Mutating a minibinder against NADH-quinone oxidoreductase subunit C

Our target is NADH-quinone oxidoreductase subunit C from Geobacteraceae.

Target sequence: MAYNTIQTELQGLFERSWDSFRMLVLELPAENLLPLVTRLKNDLGFNLFLDVTAVDYPAREPRFDVVYHFYSVSHNKRVRLKVPVSEAEPTVPTLTGLYGSANFMEREVHEMYGIKFAGNPDLRPILLYEGFVGHPLRKDYPIDQEQPLVDYRK

Starting binder sequence: SLFDIVDNLQIKLAMFFQDNYDKLSFLEKSIILKILKILNQYFEIKAAEIEPDDEEEGEDYKKMYKEYKKLLKILIKLAIYYYFFKN

This is the structural model for those sequences.
């Protein structure tokens, strides 16, 4: 499946697209995430949810990118989605209705960055101890963070 | 190559996690998620192997990459033994 086929099938749901190392990158607003991923999974064969994370740009508005990776086993292709969200409303819809494993993956990002996944029933900590305060992978967190941070600019 | 091993392992482990999600205990889910995050970070580091470019504190980046690579090799060996054990 060529990248232009993916771009054509998703036209109107993303704002920008480009090639990055071994994958197509799509930038889209949060409101289009669920429709776009639904079509990726159901119409384009992206059956595997690889990862969700966030990138913190403290001086930028919107402050965060929520970054998703999907894989098509049949096409042997990866797609990266970048969803910019503001610090004031750092929210995306949950993907738990499409991928059960999204539950745990979203909880990790919520715990580490404070991104909200609207509709996820279990946004409880999974890696940090109970009662931990703050979001340790935000760049304004006062203690040196465990590194490395993943760079998704490219 | 190590990159191709990591790429293939990420896909296989992510598929295992997704296909068996409801059967996995909380501890198993947590361990698998941690391994998946490590595999993804190695993938991204190799994908950006071109210099961290203009950010010269590349000495700190190189040090983190070196230590991360050691941890990743240990985790890949454990994941391969787990996979092999099932076969």

Every structure and binding effect described here is a computed prediction, and none has been measured.

1. With K29I, the binder is expected to be weaker than its parent, the starting design. Lys29, on the binder's second helix, rests against the target's Phe104, and isoleucine keeps that contact. Further along the helix, however, Lys37 loses its salt bridge to the target's Asp51 and its hydrogen bond to the backbone of Val52. Perhaps a long, flexible side chain fits beside this ring better than a branched one. We keep lysine.

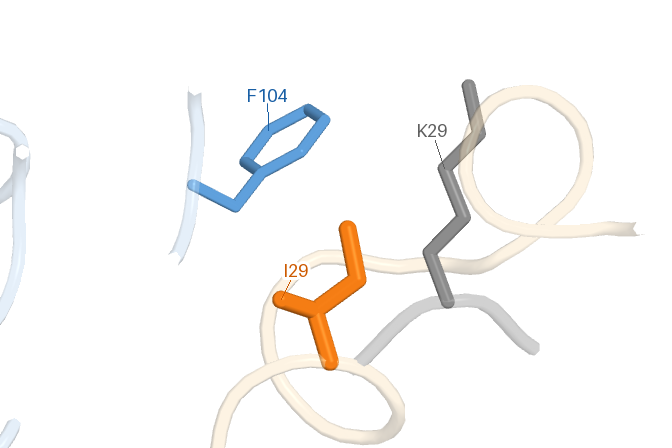
K29I beside the target's Phe104, with the old side chain in gray, the new one in orange and target residues in blue. In every panel, a dashed line is a polar contact in that particular model; the text follows the consensus of the predictions, so the two can differ.

2. F3Y and L36R together are also expected to give a weaker binder. On the first helix, Tyr3 lies against the target's Phe21 and Arg22 just as phenylalanine does. On the second, Leu36 only grazes the target's Met105, whereas arginine leans on it and hydrogen-bonds to the backbone of Phe49 and Leu50. Meanwhile the binder's Phe17 loses Met105, so arginine may be crowding it out. We cannot divide the cost between the mutations, and neither is kept.

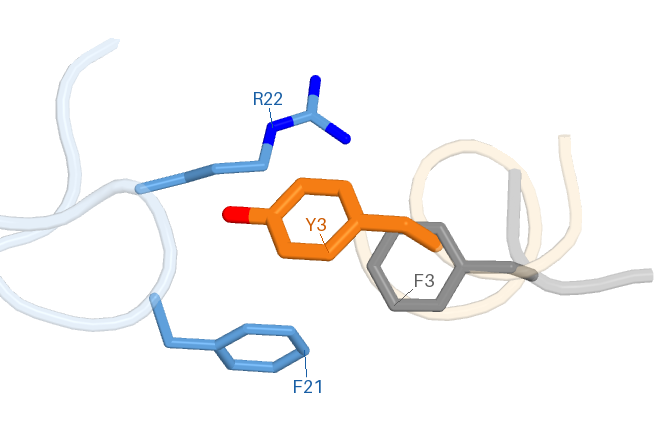
F3Y with the target's Phe21 and Arg22.

3. Y21L is expected to make the binder weaker. Tyr21, on its first helix, covers the target's Gly100, Ser101 and Phe104. Leucine still reaches Gly100 and Ser101 but falls short of Phe104, and the binder's Gln18 loses its hydrogen bond to the backbone of the target's Phe49. The patch seems to need the breadth of a ring, so tyrosine stays.

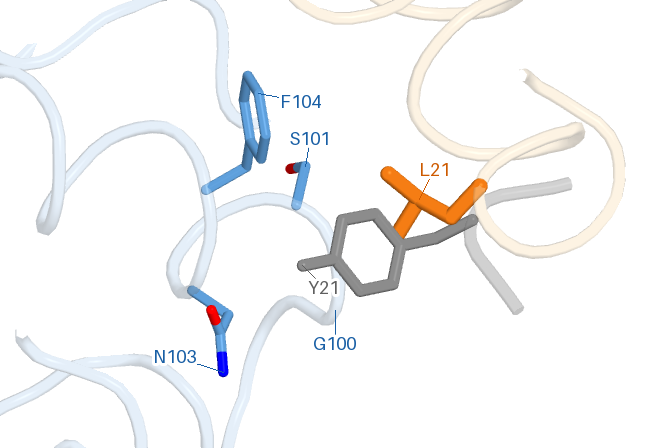
Y21L with the target's Gly100, Ser101, Asn103 and Phe104.

4. The F17V variant is expected to be a much weaker binder. One helical turn before Tyr21, the binder's Phe17 sits against the target's Ser101 and Met105. Valine touches Phe104 instead, the binder settles in a different position, and its Gln18 again lets go of the target's Phe49. The likely cause is that valine is too small to fill the ring's place. The parent is unchanged.

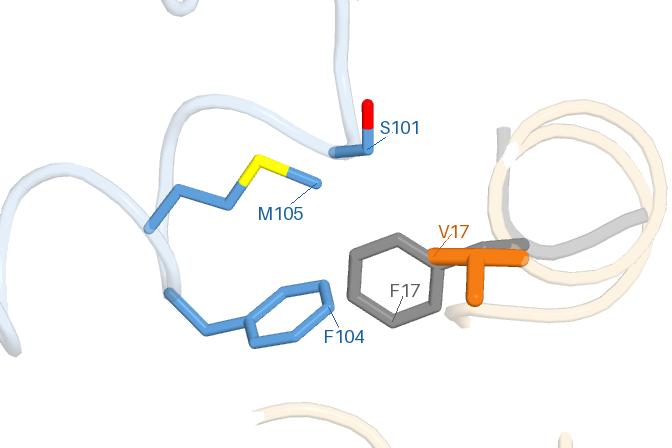
F17V with the target's Ser101, Phe104 and Met105.

5. F43Y is expected to leave binding about where it is. Either ring, projecting from the binder's second helix, contacts the target's Phe21, Met23 and Arg78. The added hydroxyl finds no hydrogen-bond partner on the target and appears to disturb nothing. With no gain to carry forward, we stay with phenylalanine.

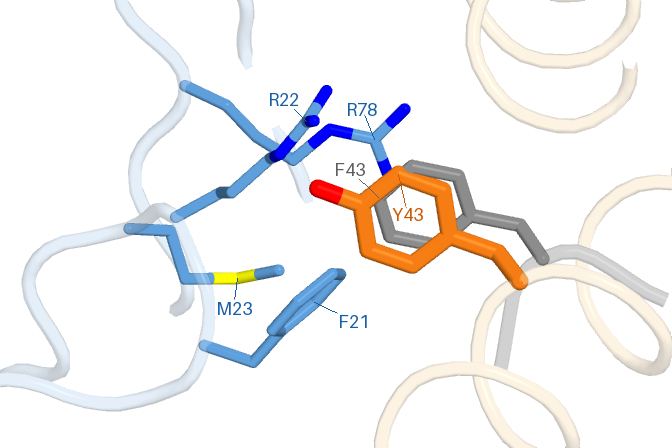
F43Y with the target's Phe21, Arg22, Met23 and Arg78.

6. Q18L is expected to produce a far weaker binder. In the parent, Gln18 on the first helix lies along the target's Leu48 and hydrogen-bonds to the backbone of Asn47 and Phe49. The variant cannot be placed reliably on the target, so we have no new contacts to read. Leucine has no amide with which to make those bonds, which suggests that they help fix the helix in place. Glutamine remains.

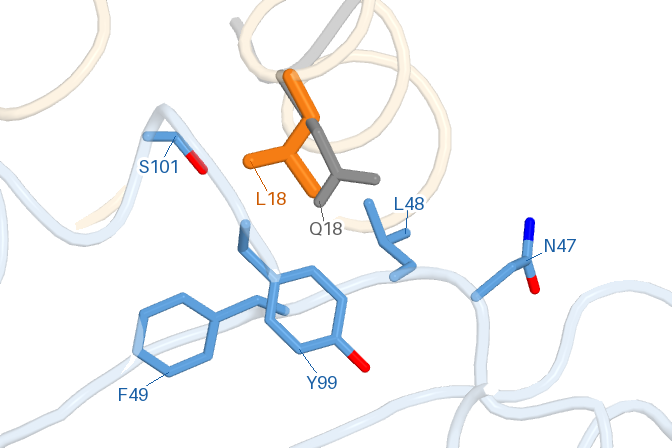
Q18L, with the variant laid onto the parent's pose, near the target's Asn47, Leu48 and Phe49.

7. With D7S, the design is expected to be a stronger binder. Asp7, early in the first helix, forms a salt bridge with the target's Arg78, and serine replaces it with a hydrogen bond. Elsewhere, the binder's Ile11 picks up the target's Leu48, and its Tyr42 picks up Phe21. Giving up a charge pair can pay, possibly because a small, neutral side chain sheds water more easily and lets its neighbours settle. This variant becomes the parent.

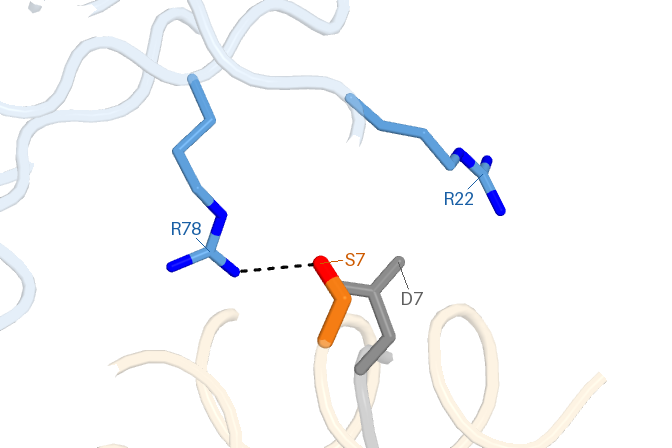
D7S with the target's Arg22 and Arg78.

8. The pair K34V and E57M is expected to make a stronger binder still. Lys34, on the second helix, has no lasting partner on the target, while valine meets its Leu127. Glu57, on the third helix, just brushes the target's Tyr57, while methionine lies against its Val55. The binder's Tyr21 also gains a hydrogen bond to the target's Asn103, although Ser7 loses its bond to Arg78. Both mutations trade a little-used charge for a nonpolar contact, a plausible source of the gain, but we cannot credit either alone. Both go into the parent.

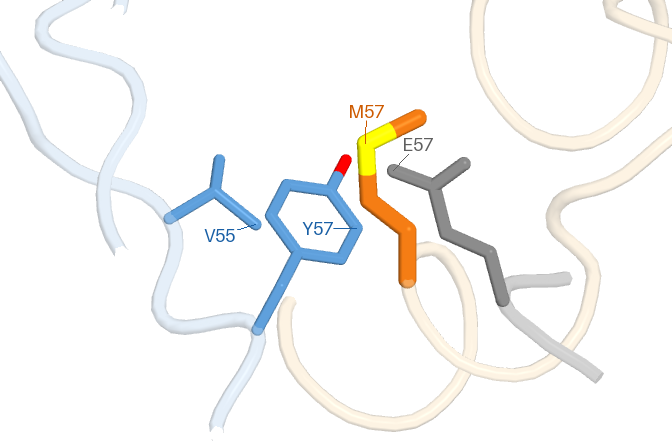
E57M, with the previous binder laid onto the new pose, beside the target's Val55 and Tyr57.

9. Combining K37H and N40S, both on the second helix, is expected to yield a weaker binder. Lys37 forms salt bridges with the target's Asp51 and Glu108 and reaches the backbone of Val52. Histidine, shorter and mostly uncharged, hydrogen-bonds to the acids but misses that backbone. Serine at position 40 keeps asparagine's bond to the target's Asp51 and gives up Arg78 and His69. Losing a positive charge between acidic residues could be costly, though this variant alone cannot separate the mutations. The parent stands.

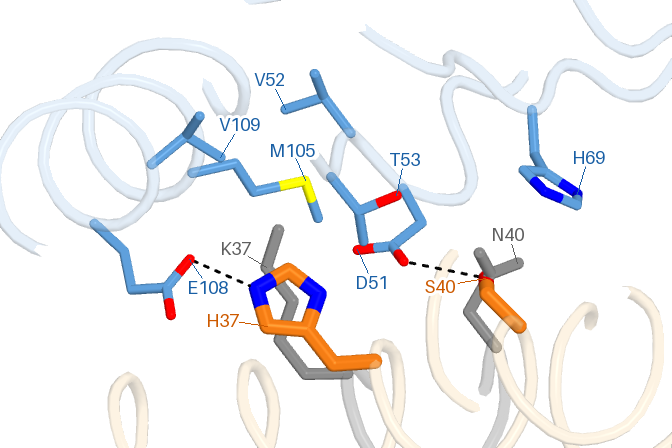
K37H and N40S with target residues including Asp51, Val52, His69 and Glu108.

10. For M15Q, predicted binding is essentially unchanged. Methionine and glutamine both rest on the target's Leu48 from the binder's first helix. The contact apparently needs only a side chain of about this length, and it tolerates a polar tip. Methionine is retained.

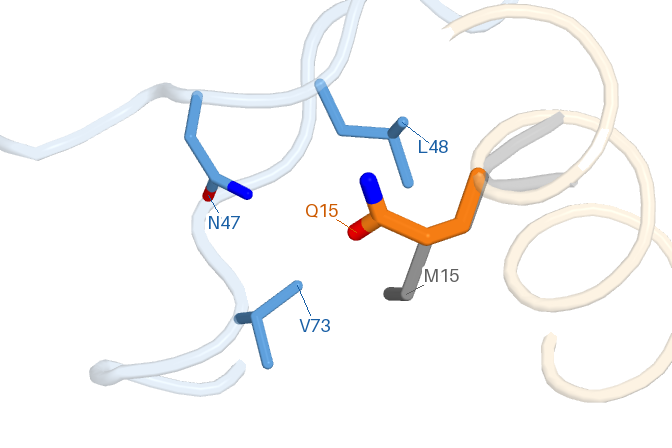
M15Q with the target's Asn47, Leu48 and Val73.

11. The D60N variant is expected to bind about as well as the parent. Asp60, on the third helix, forms a salt bridge with the target's Lys139, and asparagine hydrogen-bonds to the target's Tyr113 instead. The binder's Lys63 also gains a bond to the backbone of the target's Pro136. The charge seems dispensable when a polar residue of similar size finds another partner. We keep aspartate.

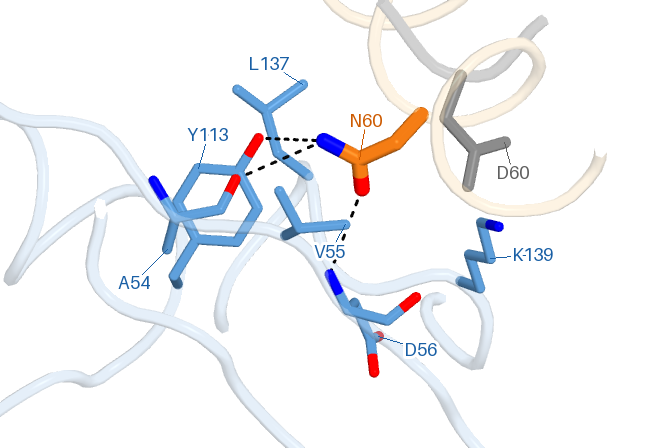
D60N with target residues including Tyr113 and Lys139.

12. I74R is expected to make the binder neither stronger nor weaker. Ile74, further down the third helix, contacts the target's Val150, whereas arginine only skims Pro148, Leu149 and Val150. Since so different a residue is tolerated, this contact with the target's tail probably contributes little. The mutation is not kept.

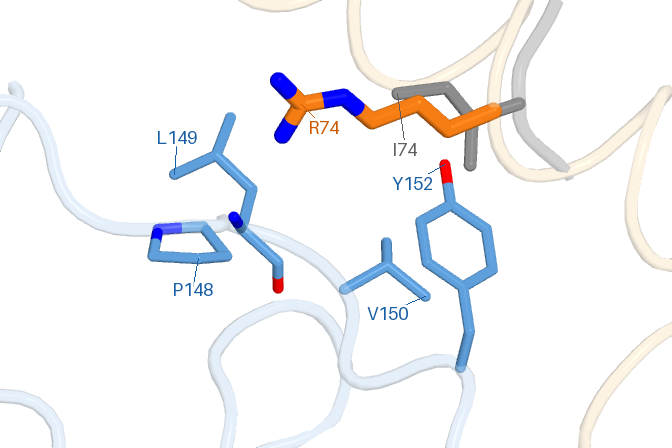
I74R with the target's Pro148, Leu149, Val150 and Tyr152.

13. With M64Q, we again expect a binder of similar strength. Met64, on the third helix, nestles against the target's Tyr113 and Leu137. Glutamine instead hydrogen-bonds to Thr53, Tyr113 and the backbone of Ala54. These bonds may only repay the lost nonpolar contact and the cost of taking an amide out of water. Methionine stays.

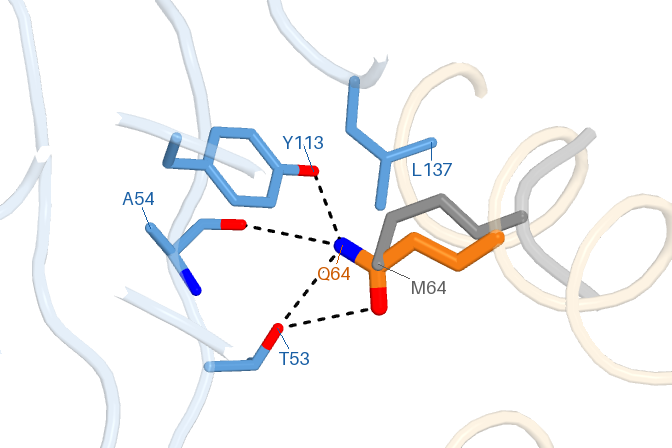
M64Q with the target's Thr53, Ala54, Tyr113 and Leu137.

14. N40S on its own is expected to be a stronger binder. Asn40 hydrogen-bonds to the target's Asp51 and Arg78 and presses against His69, and serine keeps only the bond to Asp51. The binder's Ser7 regains Arg78, and its Ala47 and Glu51 meet the target's Phe21, although Lys37 loses its salt bridge to Asp51. A smaller residue may let the second helix sit more comfortably. Because variant 9 has the same parent and the same serine, its setback now points to K37H. N40S joins the parent.

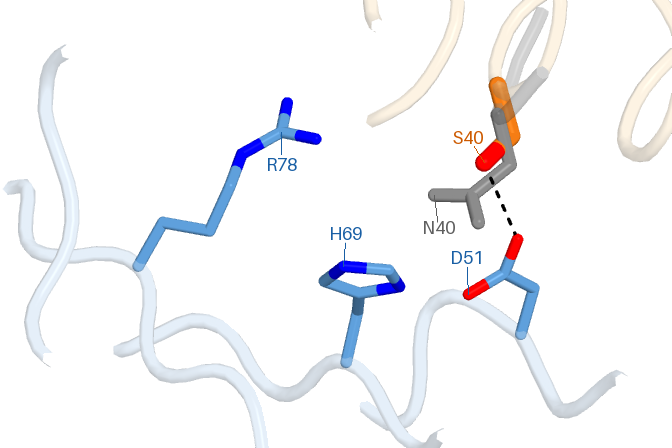
N40S with the target's Asp51, His69 and Arg78.

15. Q10G is expected to make little difference to binding. Gln10, on the first helix, hydrogen-bonds to the target's Arg78, and glycine makes no persistent contact. The binder's Phe43 now touches that arginine, which may compensate. Unlike the bonds from Gln18, this one appears optional. We leave glutamine in place.

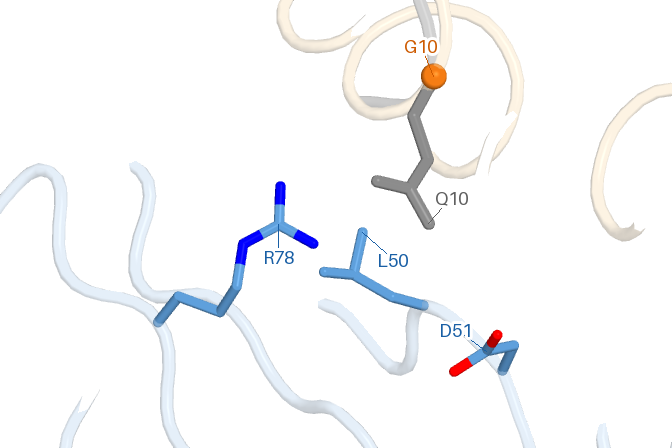
Q10G with the target's Leu50, Asp51 and Arg78.

16. D60W is expected to give a much weaker binder. In the current parent, Asp60 touches the target's Val55, hydrogen-bonds to the backbone of Asp56 and pairs with Lys139. Tryptophan exchanges all this for contact with Leu137 and Lys139, and the binder's Asp54 loses the target's Tyr57. Asparagine is tolerated here in variant 11, so lost charge is unlikely to be the whole story. A bulky ring probably fits this polar site poorly, and aspartate remains.

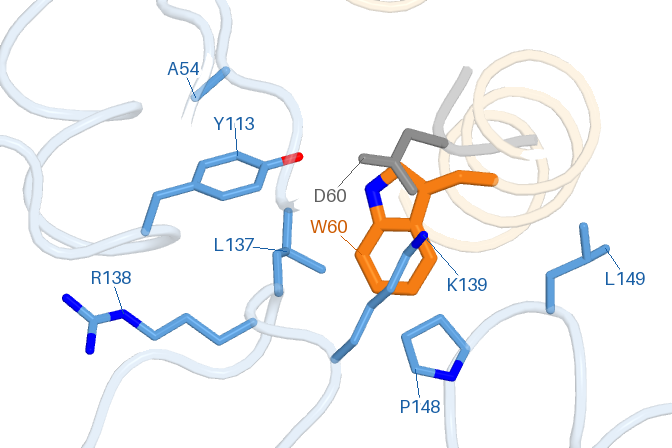
D60W with target residues including Tyr113, Leu137 and Lys139.

17. The Y68K variant is expected to be a weaker binder. Tyr68, on the third helix, hydrogen-bonds to the target's Glu108 and lays its ring against that residue and Leu137. Lysine makes no salt bridge with the glutamate, and bonds to the target's Tyr113 instead. Tyrosine's combination of a flat surface and a well-placed hydroxyl seems to be what suits the site, so we keep it.

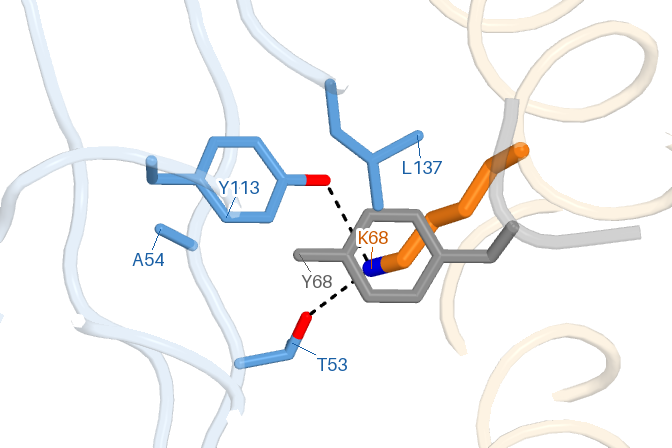
Y68K, with the previous binder laid onto the new pose, near the target's Thr53, Ala54, Tyr113 and Leu137.

18. A14I is expected to bind much like the parent. Ala14, on the first helix, faces the target's Leu48 and Leu50, and isoleucine adds Phe49. But the binder's Ile11 loses Leu48, and its Tyr21 loses the bond to the target's Asn103. The extra bulk seems to redistribute contact without improving the fit, and alanine is retained.

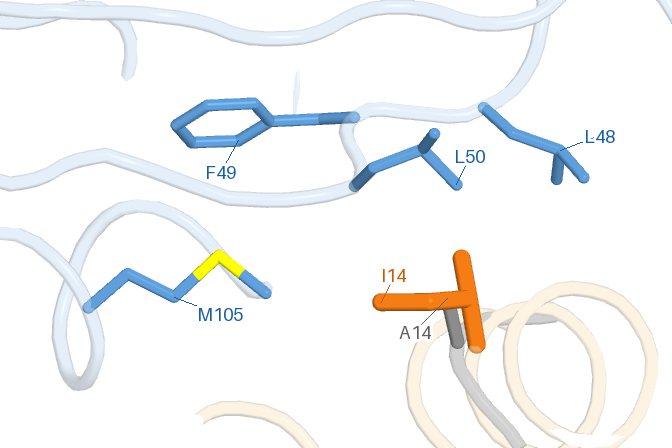
A14I with the target's Leu48, Phe49, Leu50 and Met105.

The best design overall is variant 14, which carries D7S, K34V, N40S and E57M. It is expected to be a much stronger binder than the starting design, and its interface is predicted with confidence.

Final binder sequence: SLFDIVSNLQIKLAMFFQDNYDKLSFLEKSIILVILKILSQYFEIKAAEIEPDDEEMGEDYKKMYKEYKKLLKILIKLAIYYYFFKN

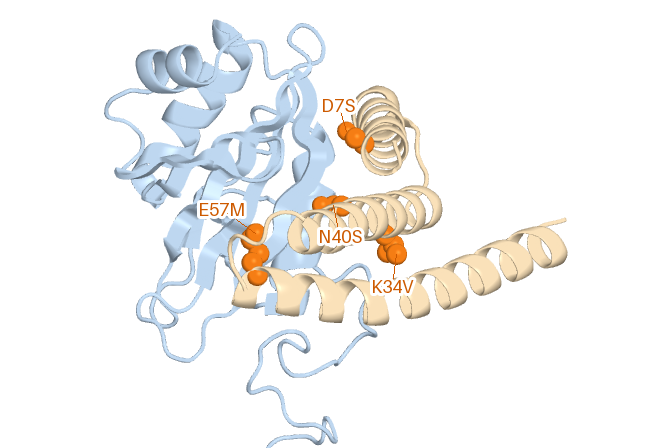
The whole final complex, with the target in pale blue, the binder in pale orange and the side chains that differ from the start as orange spheres.

So what does this target want from a binder? The predictions favor aromatic rings at binder positions 17 and 21, over the target's stretch from Gly100 to Met105, and a glutamine at 18 to bond with the backbone of Asn47 and Phe49. They favor the binder's Lys37 and Tyr68 at the target's Glu108, and Lys29 beside its Phe104. Small, polar serines do well at binder positions 7 and 40, facing the target's Arg78 and Asp51. Nonpolar residues at 34 and 57, against the target's Leu127 and Val55, are favored as a pair. Position 60 suits a compact polar residue, charged or not, while positions 10, 14, 15, 43, 64 and 74 each tolerate the one substitution tried.

The predictions argue against shrinking the rings at 17 and 21, removing the amide at 18, or placing isoleucine at 29, histidine at 37, tryptophan at 60 or lysine at 68. They also disfavor Tyr3 combined with Arg36. Extra hydrogen bonds or bulk do not by themselves improve predicted binding here, so judge each side chain by how it fits and by what its neighbours gain or lose.